The binder covers a surface of the transcription elongation factor GreAB, from a Bacillota bacterium, where strands and loops present aromatic and aliphatic side chains among several acidic ones. The binder meets it with its second and third helices and a C-terminal loop. All structures and binding effects described here are predicted, and none has been measured.

Target sequence: MGRGPKNMGKYVLSEPIYENLLQQLVSIEEQKEQQINNFLCTSPRERDECIQILKKYLNCLDQILRTAERNNTAQDEMPFVTVDSYVQLYDYETATIDEFRVISPFNEQVEFNDISFLSPLGKELLMKKVDEEVIVKAPGGTFRYRIESIRM

Starting binder: MISFEEKLEEALEELEEEGFSEKDRERFVFSARQEVKANGGDIKTDEEAEKVFERAIAKVYIIMPFPRVGR

At the outset, the binder's second helix lies along target residues Val110 to Asp114. Its third helix rests on target Phe100, Ile115, Leu121, Val136 and Phe143, with salt bridges to Asp91 and Asp98 alongside. Each design mutates the binder and is compared with the baseline, the best design so far.

## Design 1: Pro65→Val

Pro65, in the C-terminal loop, only grazes target Ser116, Leu118 and Ser119. With valine there, the design ranks worse and is set aside. Val65 packs on target Leu118 and Ser119, but binder Phe66 loses target Glu46 and Leu118. A side chain that branches close to the backbone may sit awkwardly in this loop.

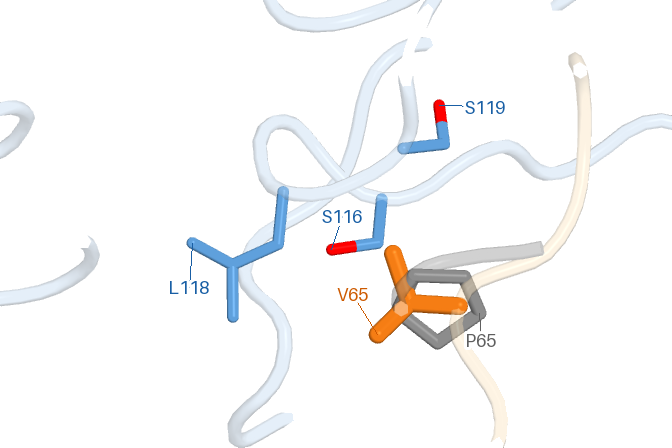
Pro65→Val beside target Ser116, Leu118 and Ser119, with the old side chain gray, the new one orange and target residues blue. Dashes in these pictures mark polar contacts in a single prediction; a bond that most other predictions lack is treated as absent in the text.

## Design 2: Glu35→Leu

Glu35, on the second helix, makes glancing contact with target Thr94. The leucine design comes out ahead in the prediction and becomes the baseline. Leu35 packs on target Glu93, while binder Arg55 gives up its salt bridge to target Asp91 and gains a hydrogen bond to the backbone of Thr142. Removing a negative charge near acidic Glu93 plausibly relieves repulsion.

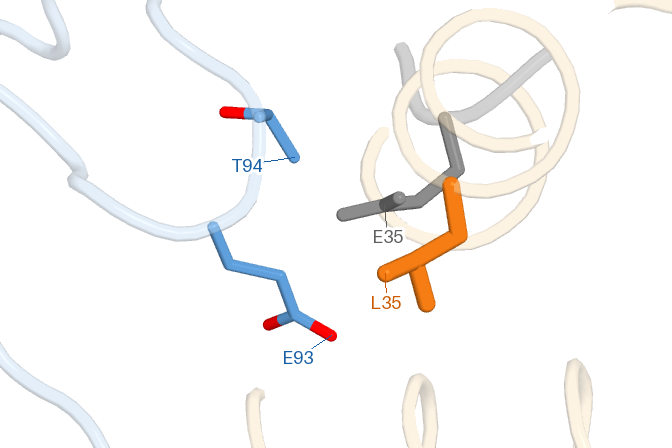
Glu35→Leu with target Glu93 and Thr94.

## Design 3: Arg71→Gln

Arg71, the binder's last residue, has no lasting target contact in the baseline. Predicted binding is unchanged by glutamine, and arginine stays. Gln71 finds no steady partner either, suggesting that this terminal charge contributes little.

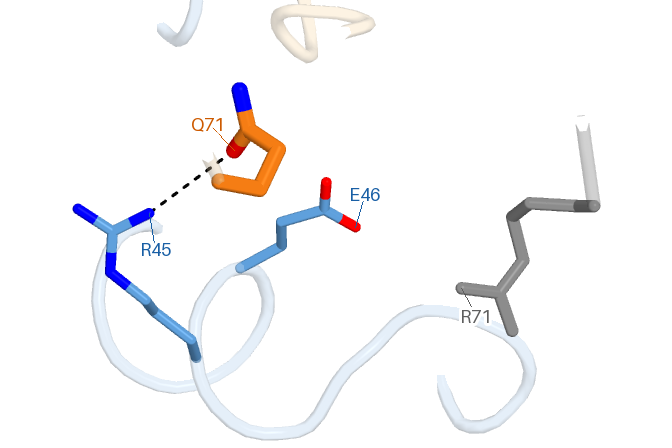
Arg71→Gln near target Arg45 and Glu46, with the old binder laid onto the new pose.

## Design 4: Lys59→Ile

Lys59, on the third helix, forms salt bridges with target Asp91 and Asp98 and lies against Phe143. The isoleucine design ranks level with the baseline and is not kept. Ile59 retains only the Phe143 contact, while binder Arg55 regains target Asp91, which may offset the lost charge pairing.

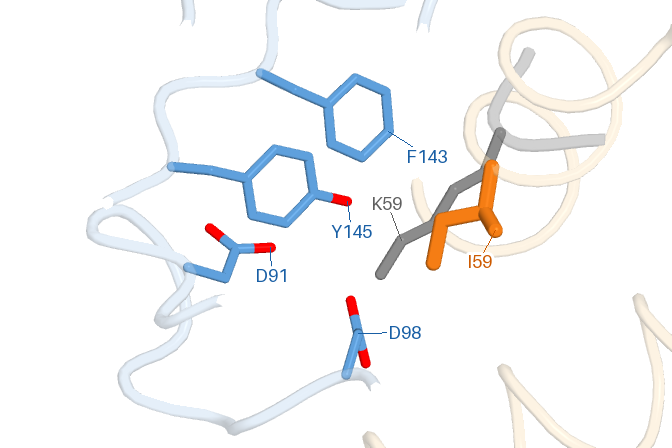
Lys59→Ile with target Asp91, Asp98, Phe143 and Tyr145.

## Design 5: Pro65→Lys

In the current baseline, Pro65 rests against target Ser116. The calculation has no clear preference between lysine and proline, so proline remains. Lys65 reaches target Phe39 and Pro105 and hydrogen-bonds to the latter's backbone. Its flexible chain may fit more easily than valine, though the added contacts bring no evident gain.

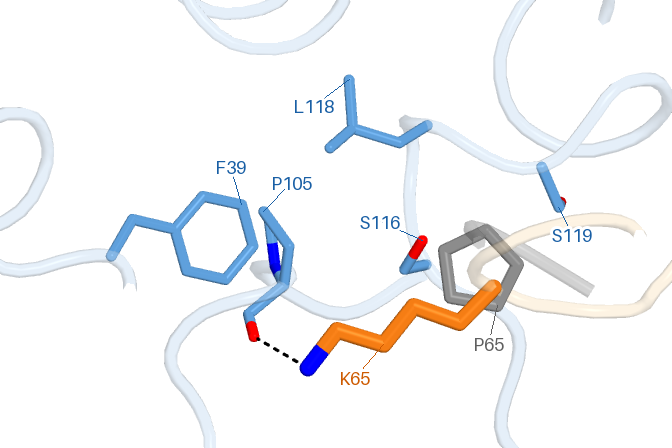
Pro65→Lys with target Phe39, Pro105, Ser116, Leu118 and Ser119.

## Design 6: Ile63→Leu

Ile63, on the third helix, packs against target Phe100 and Ile115. Leucine is computed to be favorable and is carried forward. Leu63 keeps both contacts and adds target Leu121, while binder Ile62 gains target Pro120. Because the two side chains are isomers, the likely benefit is shape: branching farther from the backbone seems to fill this hydrophobic patch better.

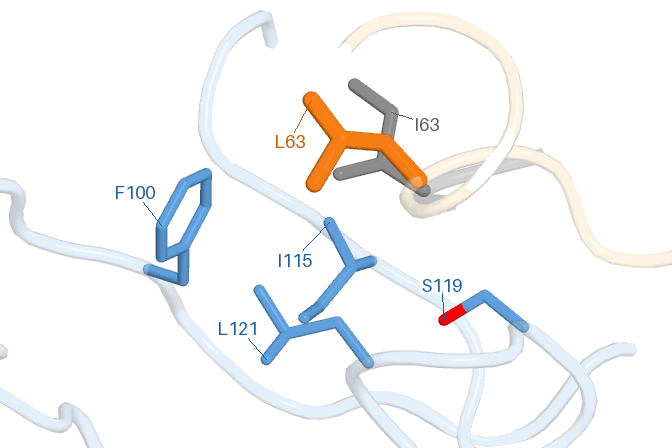
Ile63→Leu with target Phe100, Ile115, Ser119 and Leu121.

## Design 7: Phe66→Asn

The loop residue Phe66 lies on target Phe39, Glu46 and Leu118. Asparagine leaves the ranking about where it was and is not adopted. Asn66 keeps only Glu46, but binder Tyr61 picks up target Ala138 and Pro139, and binder Phe30 meets target Phe112. These gains may compensate, or the ring may simply contribute little.

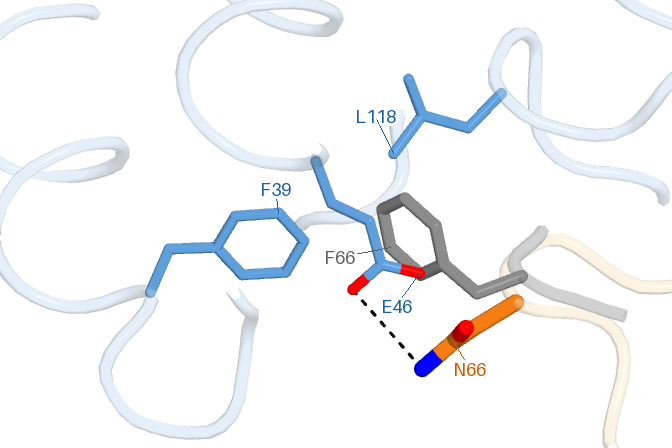
Phe66→Asn with target Phe39, Glu46 and Leu118.

## Design 8: Arg27→Lys

From the second helix, Arg27 packs on target Phe112 and hydrogen-bonds to the backbone of Phe112 and Asp114. With lysine, predicted binding is much the same, and the baseline stands. Lys27 keeps the packing without the hydrogen bonds, so those bonds appear dispensable here.

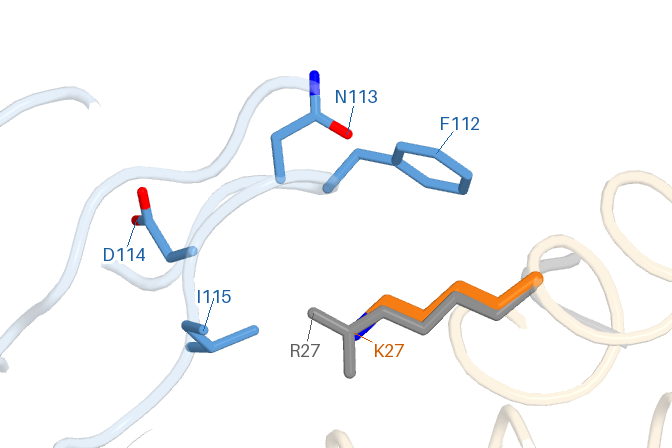
Arg27→Lys with target Phe112, Asn113, Asp114 and Ile115.

## Design 9: Leu35→Gln and Ala58→Leu

Leu35 contacts target Glu93 and Thr94, while Ala58, on the third helix, sits against target Gly140 and Phe143. The pair comes out even in the prediction, and neither mutation is retained. Gln35 merely brushes Thr94, and Leu58 has the same partners as alanine. Both may be neutral, or their effects may cancel.

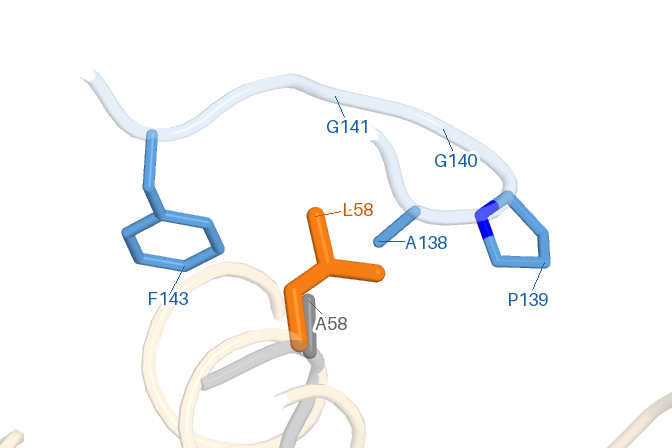
Ala58→Leu with target Ala138, Pro139, Gly140, Gly141 and Phe143.

## Design 10: Glu26→Met and Leu63→Gly

Glu26, on the second helix, leans on target Phe112, and Leu63 fills the patch formed by target Phe100, Ile115 and Leu121. This design is disfavored by the calculation and is dropped. Met26 still meets Phe112, but Gly63 scarcely reaches target Ile115 and Ser119, and binder Arg27 loses its hydrogen bonds to the target backbone. Glycine is the likelier cause, since it empties the patch and tends to destabilize helices, but neither mutation is tested alone.

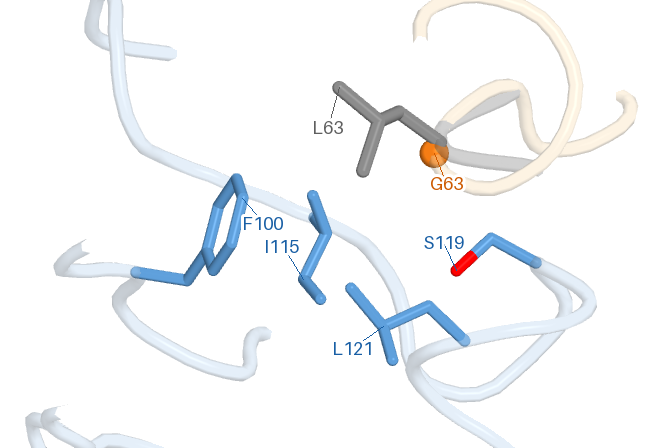
Leu63→Gly with target Phe100, Ile115, Ser119 and Leu121.

## Design 11: Lys59→Arg

Lys59 pairs with target Asp91 and Asp98 while resting on Phe143. Arginine ranks alongside lysine, which is retained. Arg59 exchanges Asp98 for target Glu93 and keeps the other partners. Lysine, isoleucine and arginine all touch Phe143, so that packing may matter more than any particular salt bridge.

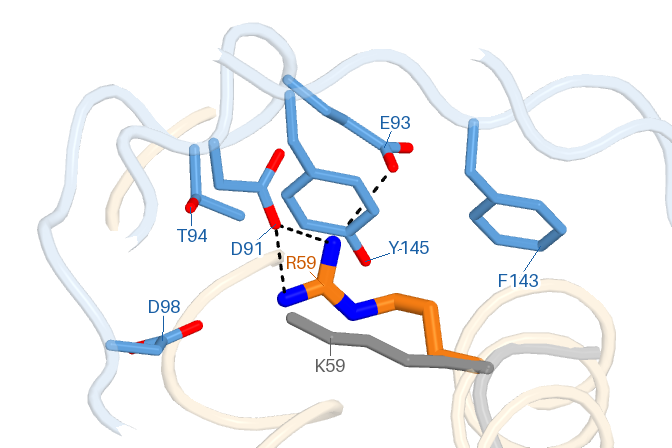
Lys59→Arg with target Asp91, Glu93, Thr94, Asp98, Phe143 and Tyr145.

## Design 12: Phe66→His

The Phe66 ring spans target Phe39, Glu46 and Leu118. Histidine is computed to be neutral and is not carried forward. His66 packs on and hydrogen-bonds to Glu46 but loses the hydrophobic partners. As with asparagine, the loop seems to tolerate a polar residue here.

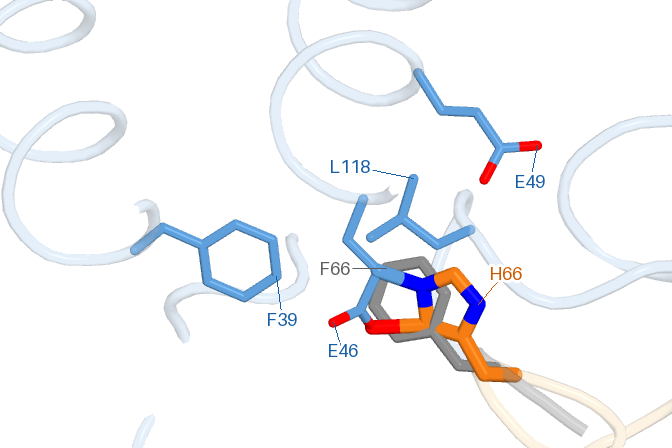
Phe66→His with target Phe39, Glu46, Glu49 and Leu118.

## Design 13: Met64→His

Met64, at the start of the loop, lightly touches target Ser119 and Pro120. Histidine makes no appreciable difference to predicted binding, so methionine stays. His64 only skims Ser119, suggesting a peripheral position. Elsewhere, binder Tyr61 gains target Pro120, Ala138 and Pro139, and binder Phe66 loses target Leu118.

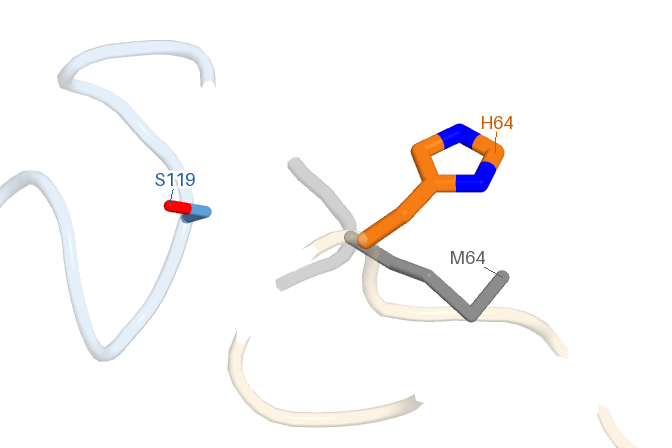
Met64→His beside target Ser119.

## Design 14: Leu35→Asn

Leu35 sits against target Glu93 and Thr94. The asparagine design comes out neither ahead nor behind in the prediction, and leucine is kept. Asn35 has only a faint contact with Thr94, and binder Arg55 and Lys59 lose salt bridges to target Glu93 and Asp91, respectively. Since a small polar residue does about as well as leucine, the earlier gain probably owes more to removing glutamate's charge than to hydrophobic packing.

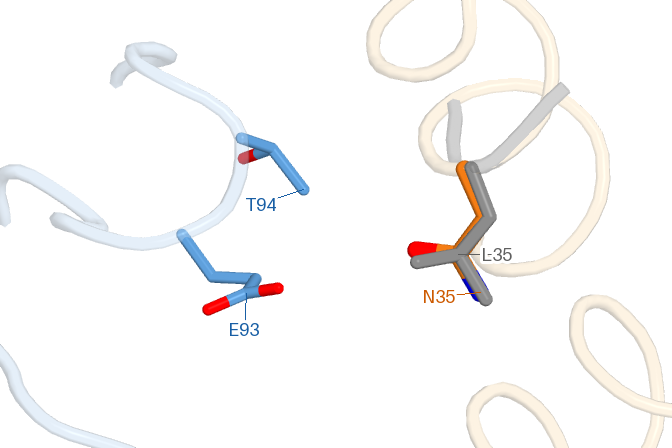
Leu35→Asn with target Glu93 and Thr94.

## Design 15: Pro65→His

Pro65 now makes only light contact with target Ser116, Leu118 and Ser119. The ranking holds steady with histidine, leaving the baseline in place. His65 packs on target Pro105 and Ser116, while binder Phe66 loses target Glu46. Like lysine, histidine lacks valine's branch next to the backbone, which may be why both are tolerated.

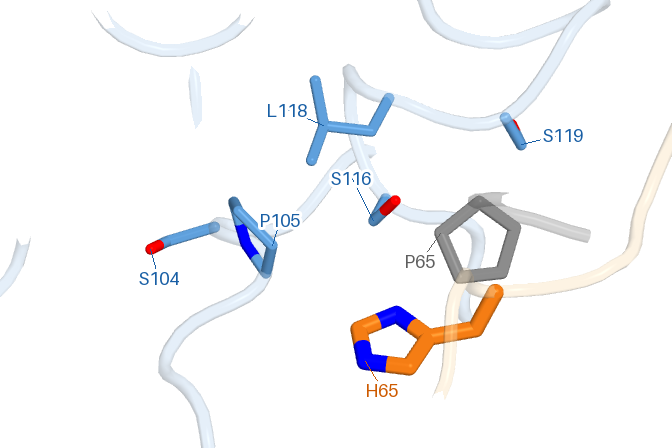
Pro65→His with target Ser104, Pro105, Ser116, Leu118 and Ser119.

## Design 16: Phe20→Trp and Lys23→Leu

Phe20, in the loop before the second helix, has no steady target contact, while Lys23, on that helix, packs on target Phe112. Predicted binding is improved, and both mutations enter the baseline. Trp20 also stays clear of the target, but Leu23 spreads across target Val110, Glu111 and Phe112. Binder Phe30 and Ile62 gain target Phe112 and Leu121, respectively. Leucine's nonpolar packing is the more direct explanation, although tryptophan could help by bracing the binder's fold, and the two effects cannot be separated.

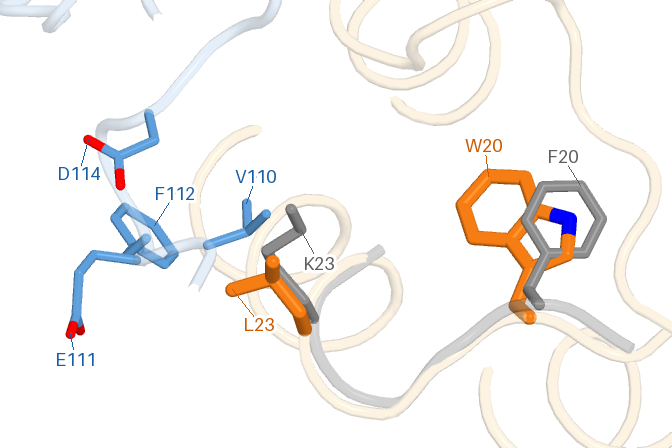
Lys23→Leu and Phe20→Trp, with target Val110, Glu111, Phe112 and Asp114.

## Design 17: Lys37→Glu

Lys37, on the second helix, makes no persistent contact with the target. The charge reversal is neither favored nor disfavored by the calculation and is not retained. Glu37 likewise has no partner, so it probably lies too far from the target's acidic residues to matter.

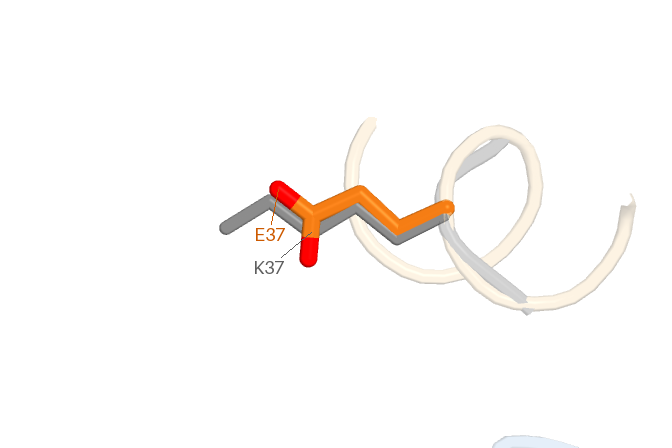
Lys37→Glu, with no target residue close enough to be drawn.

## Design 18: Phe66→Asn

In the baseline containing Trp20 and Leu23, Phe66 still covers target Phe39, Glu46 and Leu118. Asparagine again leaves predicted binding essentially unchanged, and phenylalanine remains. Asn66 only grazes Glu46, and this time no contacts are gained elsewhere, which suggests that the ring itself adds little.

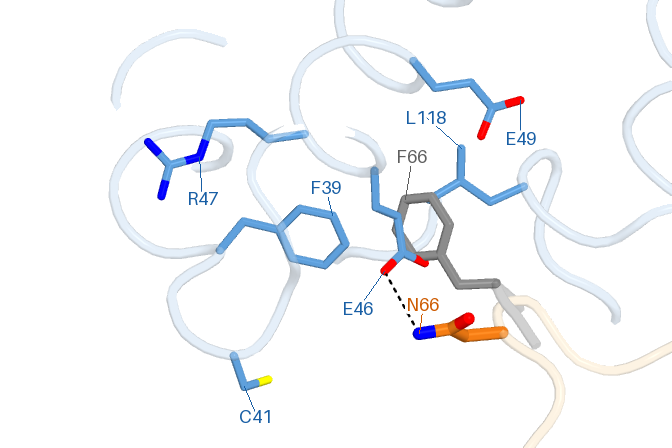
Phe66→Asn with target Phe39, Cys41, Glu46, Arg47, Glu49 and Leu118.

## What the predictions favor

The best binder is design 16, which carries Phe20→Trp, Lys23→Leu, Glu35→Leu and Ile63→Leu. It ranks far better than the starting design, and its interface is predicted with confidence.

Final binder: MISFEEKLEEALEELEEEGWSELDRERFVFSARQLVKANGGDIKTDEEAEKVFERAIAKVYILMPFPRVGR

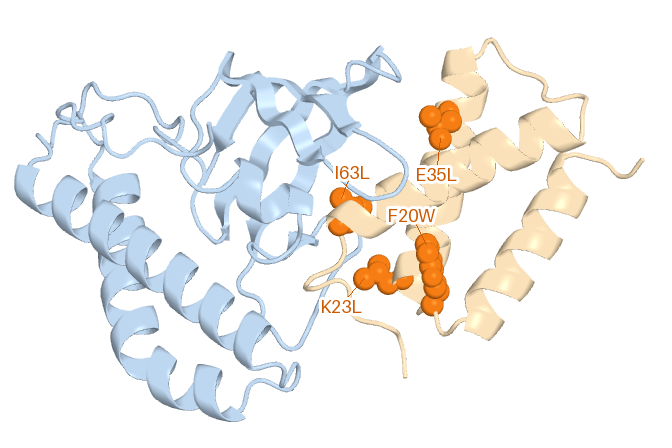
The final complex, with the target pale blue, the binder pale orange and side chains that differ from the start as orange spheres.

The predictions favor well-fitted nonpolar packing in two areas. On the third helix, binder position 63 is best served by leucine against target Phe100, Ile115 and Leu121. Beside it, binder Ile62 contacts target Pro120, Leu121, Val136, Phe143 and Tyr145, and binder Arg55 engages target Glu93 and Phe143; both look central, though neither is varied. On the second helix, binder positions 23, 26, 27 and 30 gather around target Phe112, and leucine at 23 is favored when accompanied by tryptophan at 20.

Near target Glu93, the calculation prefers an uncharged residue at binder position 35. Binder position 59 accepts a basic or an aliphatic side chain that reaches target Phe143, and positions 27, 37, 64, 66 and 71 tolerate the substitutions tried. The predictions argue against glutamate at 35, valine at 65 and, probably, glycine at 63, and they offer little reward for extra hydrogen bonds from the C-terminal loop.